Substitutions in a nanobody against a bacterial nucleotidyltransferase substrate binding protein like protein

The target is a bacterial nucleotidyltransferase substrate binding protein like protein: MYDLSLLKEKLQQINDALSRIEKRSSAVKAPADFMKTDANQDKLDAIAMLLIAIGESFKKIDKETEGSFLKKYPEIDWKGVIGVRHVLAHDYFDIDVEEIYKICKQDIPVLRKVISRMLSEMK

Starting nanobody, numbered sequentially along the chain: QVQLVETGGGLVQPGGSLRLSCTASGFTISNYVMNWVRQAPGKGLEWLSSILGRFNIKLYADSVKGRFTISRDNAKNTLYLQMNSLQPDDTAVYFCAKNESGGVNDEEYYWGQGTQVTVSS

Co-folded model of the target and the binder:
Amino acid sequence: MYDLSLLKEKLQQINDALSRIEKRSSAVKAPADFMKTDANQDKLDAIAMLLIAIGESFKKIDKETEGSFLKKYPEIDWKGVIGVRHVLAHDYFDIDVEEIYKICKQDIPVLRKVISRMLSEMK
Amino acid sequence: QVQLVETGGGLVQPGGSLRLSCTASGFTISNYVMNWVRQAPGKGLEWLSSILGRFNIKLYADSVKGRFTISRDNAKNTLYLQMNSLQPDDTAVYFCAKNESGGVNDEEYYWGQGTQVTVSS
């Protein structure tokens, strides 16, 4: 049995992290833009760190709920989300900018909507 | 040049099934939001389903949820729509559509020519 109040708090923290990713990626129009300036490379690094934290947070949620919570939202491949670190880099100096860009522009907006729905359904 | 070719339409009895295919050329489907949209006779366009993102997000309109399944085969650069429990109200031209940019908030699409699905009562 899991603590719904603690789960809600984790989801709100994830929602805040998703908002920070969207803010940092809002001016990026192509994957190569991440590499054009030091400021954009800083955004890329921050986004990668936030994605890893989000993946770890969902891993904790899945473990603490014994797989019962995330399966209610099958539109997302949660195994992929939890394992996101494996998409972000091929090694410790080879960040996959193309994949991070796709996550920022396609996955993140939908994840935010799903988190909002999770929070609304927990009342 | 971006090209989308739908196939697999046809005549089916109520309760039947069809699988639509959309073969893409000129771009890699896994990099874009891909959509199925239909237009019934004398009606506007109705969005049905999208597949997108690294996390293989699949979205459905309420009218088809549970009956239709979107999928893609990235090796064949092909989008699919498995349609089950078809009813006369599903009669329409079905279009494959690609968002113009790599984002989900794009309001411009590239369209295929469509494939006719007819569910006869």

All structures and changes in binding described here are computed predictions, and none has been checked by experiment.

Q: How does F55Y+G102D, in the binder's CDR2 and CDR3 loops, compare with the start?

A: It is far inferior by the score. In the start, binder Phe55 nestles against target Gly80, Val81, Val84, Ile103 and Asp107, while the backbone of binder Gly102 hydrogen-bonds to target Gln106. The mutant cannot be placed reliably on the target. A hydroxyl in a largely nonpolar pocket or a new charge in CDR3 could be responsible, but the two effects cannot be separated.

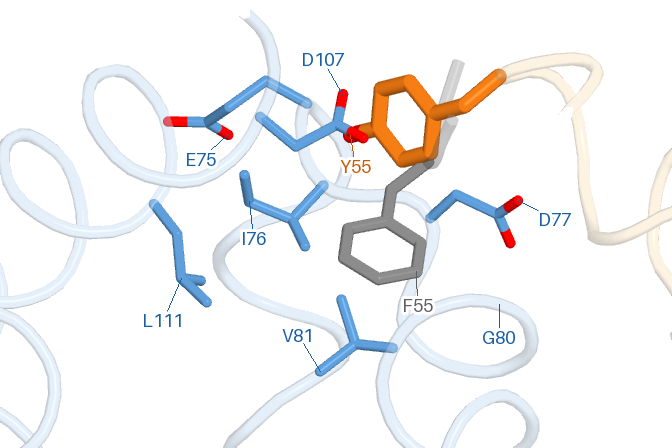
F55Y, with the old side chain gray, the new one orange, and target Glu75, Ile76, Asp77, Gly80, Val81, Asp107 and Leu111 blue. These views use one predicted model apiece and draw its polar contacts as dashes; only those that persist from model to model count as bonds in the text.

Q: What does L52G+R54I do in CDR2?

A: The calculation disfavors it. Binder Leu52 rests against target Gln106, which glycine only grazes. At binder position 54, isoleucine keeps arginine's contacts with target Val87, Ile103 and Asp107 but loses the salt bridge to Glu99. Elsewhere, the hydrogen bond to target Lys102 passes from binder Ser30 to Asn31, and binder Leu59 settles against target Val110. Lost leucine packing may explain the result, though neither substitution is isolated.

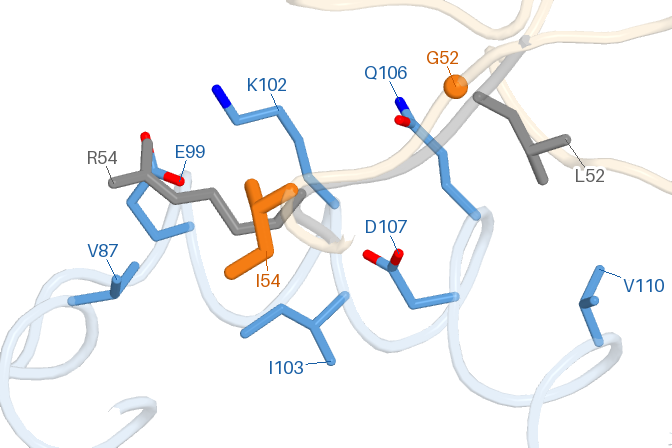
L52G+R54I with target Val87, Glu99, Lys102, Ile103, Gln106, Asp107 and Val110.

Q: How does L59A, farther along CDR2, fare?

A: It is predicted to be severely damaging. Binder Leu59 only brushes target Glu75 and Val110, yet the alanine mutant yields no dependable complex. Such light contacts do not explain so large an effect.

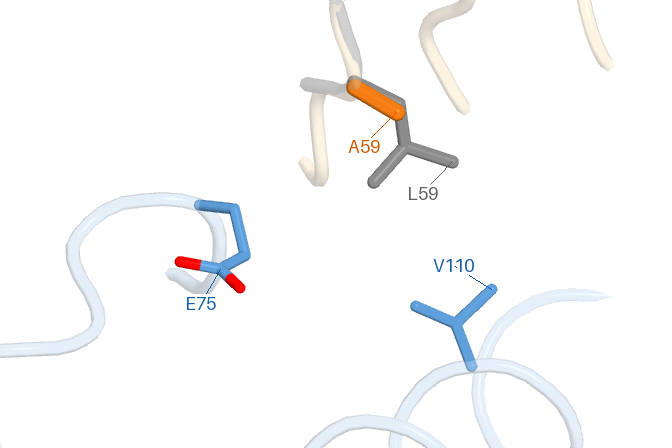
L59A overlaid on the earlier design's pose, with target Glu75 and Val110.

Q: What follows from V104H in CDR3?

A: This mutant is expected to be a much weaker binder. Binder Val104 lies against target Gln106 and Pro109 and shares a backbone hydrogen bond with target Lys105. With histidine, the binding arrangement becomes uncertain. A larger, more polar ring probably fits poorly where compact valine lets the two backbones meet.

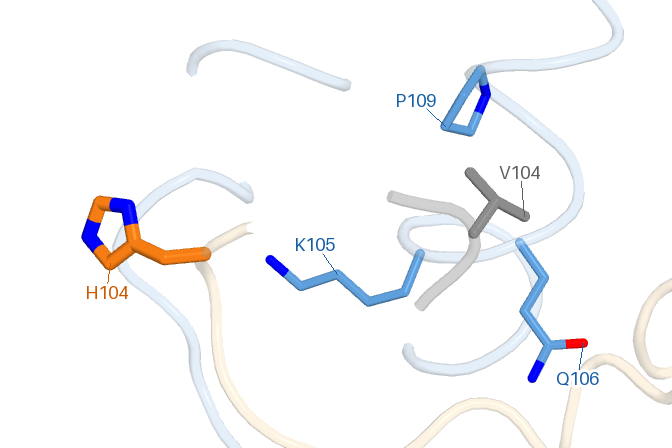
V104H overlaid on the earlier design's pose, with target Lys105, Gln106 and Pro109.

Q: What is the effect of F55L in CDR2?

A: It is strongly disfavored by the calculation. Besides filling a pocket, binder Phe55 makes backbone hydrogen bonds to target Asp77 and Asp107. Leucine gives no trustworthy placement despite being hydrophobic, which suggests that the ring's size and flat shape matter.

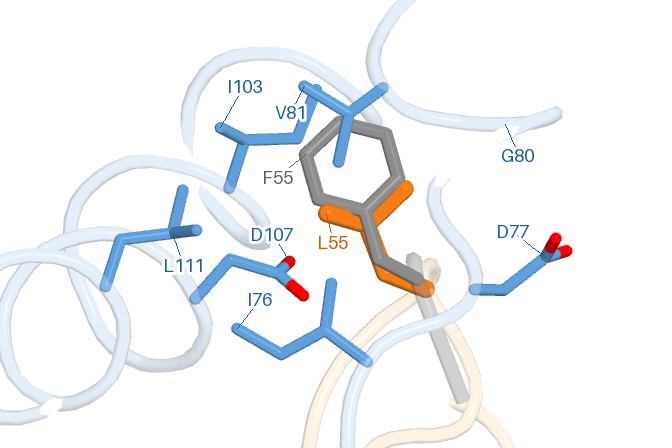
F55L overlaid on the earlier design's pose, with target Ile76, Asp77, Gly80, Val81, Ile103, Asp107 and Leu111.

Q: And F55S, at the same position?

A: By the score, it is far inferior to the start. No reliable complex emerges, and serine is presumably too small and polar to replace a ring lying against target Val81, Val84 and Ile103.

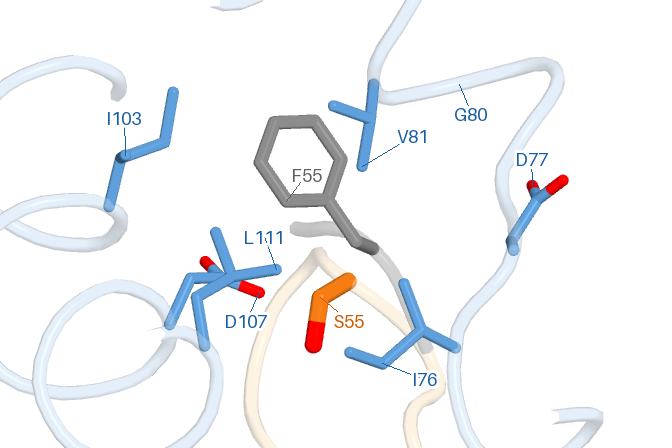
F55S overlaid on the earlier design's pose, with target Ile76, Asp77, Gly80, Val81, Ile103, Asp107 and Leu111.

Q: How does Y32F in CDR1 compare?

A: It is predicted to be tolerated, with about no change, and the start remains the running best. Tyrosine and phenylalanine both make only glancing contact with target Gln106, so the hydroxyl appears dispensable.

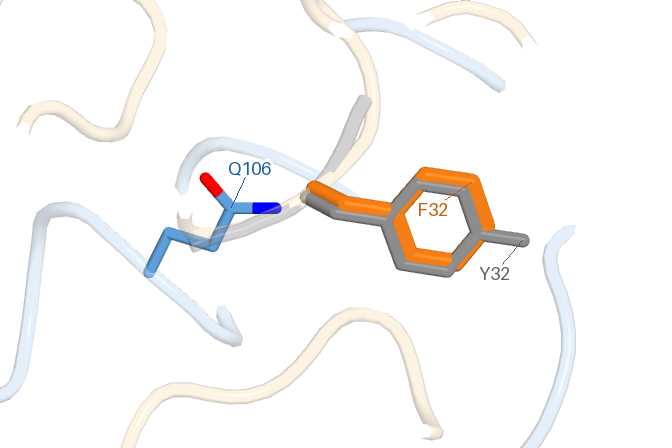
Y32F with target Gln106.

Q: What happens with G53S in CDR2?

A: A much weaker binder is expected. The backbone of binder Gly53 hydrogen-bonds to target Gln106, whereas the serine mutant has no well-defined position on the target. The loop may need a conformation or a close approach that glycine most easily allows.

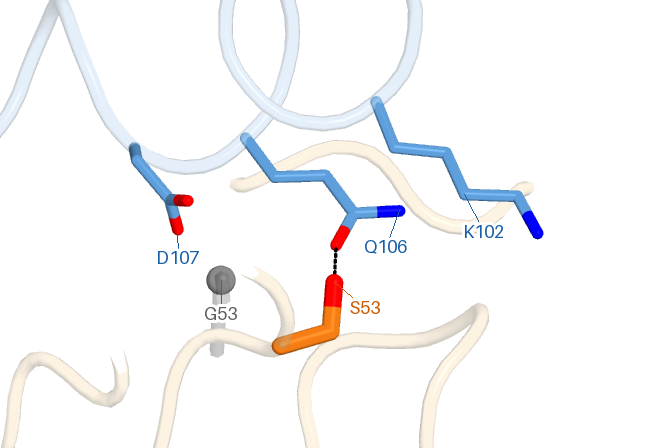
G53S with target Lys102, Gln106 and Asp107.

Q: What does Y32L do in CDR1?

A: The calculation heavily disfavors it. Binder Tyr32 scarcely reaches target Gln106, so direct contacts do not explain why leucine leaves the complex uncertain. Since phenylalanine is tolerated, an aromatic ring here may support the nanobody's own loops.

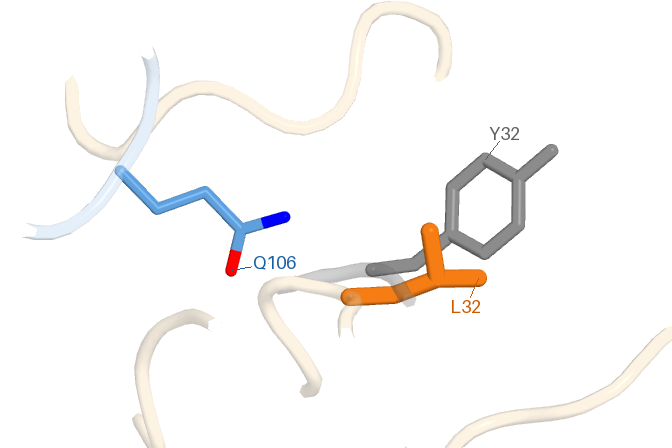
Y32L overlaid on the earlier design's pose, with target Gln106.

Q: How does R54S in CDR2 fare?

A: It is superior by the score and becomes the running best. Binder Ser54 replaces arginine's salt bridge to target Glu99 with a hydrogen bond. It gives up target Val87 but keeps the contact with Ile103 and the backbone hydrogen bond to Asp107. A short side chain may avoid the cost of confining and desolvating a long, charged one.

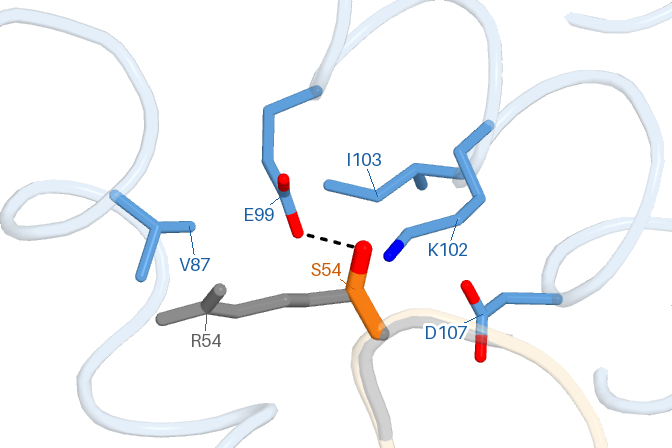
R54S with target Val87, Glu99, Lys102, Ile103 and Asp107.

Q: What comes of making S54A+G102M, in CDR2 and CDR3, on that design?

A: The pair is predicted to be advantageous, and both substitutions enter the running best. Binder Ala54 trades serine's hydrogen bond to target Glu99 for simple packing and keeps the contacts with target Ile103 and Asp107. Binder Met102 retains glycine's backbone hydrogen bond to target Gln106 and adds a side chain lying against target Tyr101 and Lys102. Flexible, nonpolar methionine plausibly suits that ring and the lysine's carbon chain, but the gain cannot be assigned to either substitution alone.

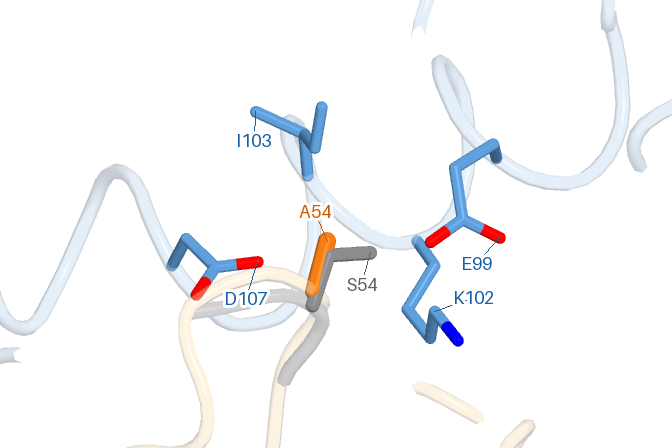
S54A with target Glu99, Lys102, Ile103 and Asp107.

Q: How does G53S fare with binder Ala54 and Met102 in place?

A: It is far inferior to the running best by the score. Binder Ser53 keeps the backbone hydrogen bond to target Gln106 and adds one from its side chain. However, binder Phe55 loses a contact with target Leu111 that the running best has. The bond to target Lys102 also moves from binder Ser30 to Asn31, and binder Leu52 and Leu59 meet target Val110. Serine seems to shift the loop at a cost that the new contacts do not repay.

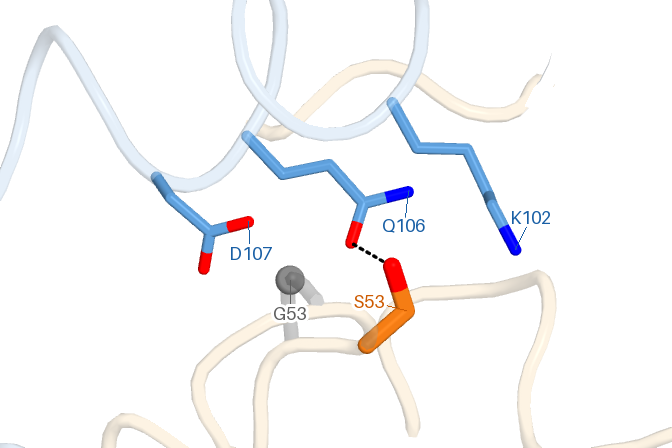
G53S with target Lys102, Gln106 and Asp107.

Q: What does F55S do in this background?

A: It is predicted to be highly damaging. Binder Phe55 now reaches target Leu111 as well as its original partners, and with serine the complex again cannot be modelled reliably. The changes at binder positions 54 and 102 apparently cannot make up for an emptied pocket.

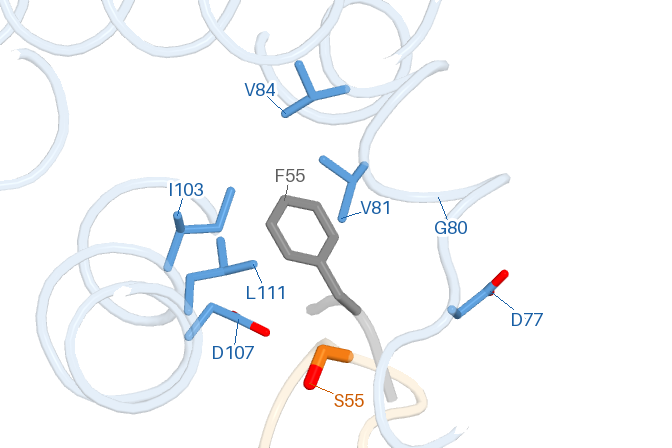
F55S overlaid on the earlier design's pose, with target Asp77, Gly80, Val81, Val84, Ile103, Asp107 and Leu111.

Q: What about G53V+F55L, both in CDR2?

A: The mutant is expected to be a far weaker binder than the running best. It has no credible placement on the target. Branched valine may crowd the approach to target Gln106, and leucine may underfill the pocket around target Val81 and Ile103. F55L alone is strongly disfavored in the starting design, so valine's share is unknown.

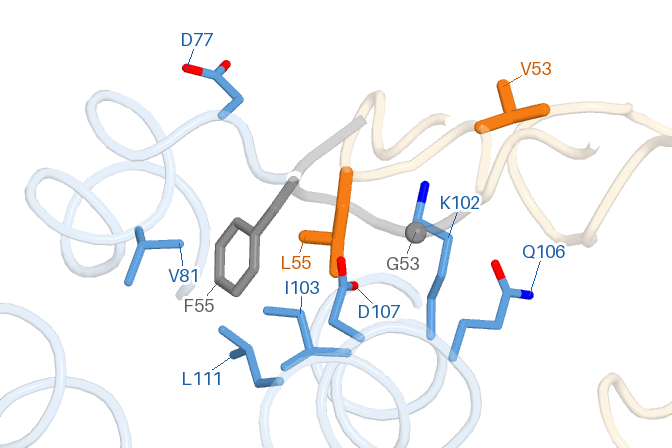
G53V+F55L overlaid on the earlier design's pose, with target Asp77, Val81, Lys102, Ile103, Gln106, Asp107 and Leu111.

Q: What is the effect of G103D in CDR3?

A: It is favored by the calculation and is carried forward. Like the glycine before it, binder Asp103 only skims target Lys105. Its neighbour, binder Val104, regains the backbone hydrogen bond to target Lys105 that is present in the start but missing from the previous running best. Aspartate may steady the loop or be drawn toward the lysine's positive charge, although no salt bridge is seen.

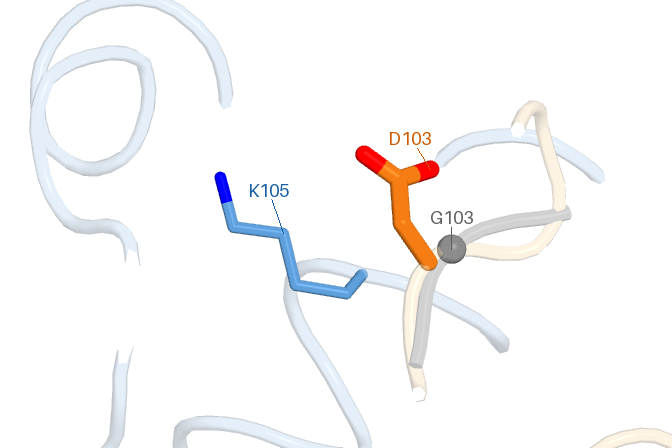
G103D with target Lys105.

Q: How does S30D in CDR1 compare?

A: It is about level with the running best by the score and is not kept. Binder Asp30 preserves serine's backbone hydrogen bond to target Lys102 and adds a salt bridge to it. The attraction may be offset by the cost of taking water away from both charges.

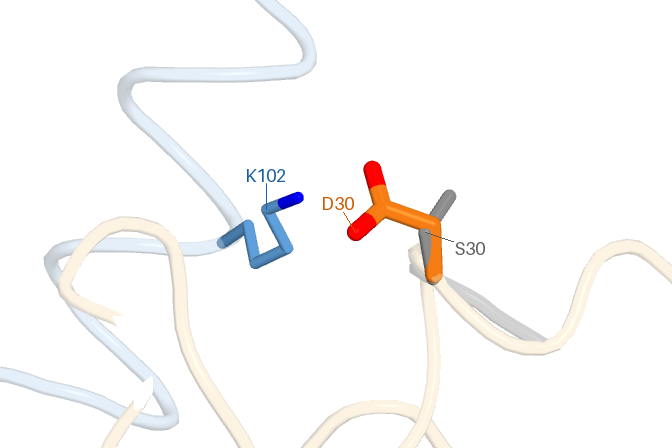
S30D with target Lys102.

The best design overall carries R54A+G102M+G103D and is far superior to the start by the score, with a confidently predicted interface: QVQLVETGGGLVQPGGSLRLSCTASGFTISNYVMNWVRQAPGKGLEWLSSILGAFNIKLYADSVKGRFTISRDNAKNTLYLQMNSLQPDDTAVYFCAKNESMDVNDEEYYWGQGTQVTVSS

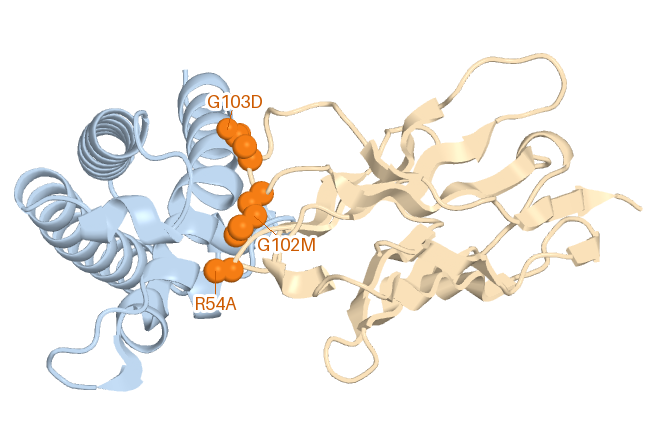
The whole final complex, with the target pale blue, the binder pale orange and the side chains that differ from the start as orange spheres.

Against this target, the predictions favor a binder anchored by Phe55 in the pocket around target Gly80, Val81, Val84, Ile103 and Leu111, with glycine at binder position 53 and a small residue, serine or alanine, at 54. Target Gln106 is the other hub, held by backbone hydrogen bonds from binder positions 31, 53 and 102 and flanked by binder Val33, Leu52 and Val104. In CDR3, they favor methionine at 102 (assessed only together with Ala54), aspartate at 103 and compact valine at 104. They also favor keeping binder Leu59 and an aromatic ring at 32, despite their modest contacts.

The predictions argue against leucine or serine at binder position 55, a side chain at 53, leucine at 32, alanine at 59 and histidine at 104, as well as the pairs F55Y+G102D and L52G+R54I. Overall, they appear to reward a snug fit and an undisturbed backbone more than an extra salt bridge or side-chain hydrogen bond.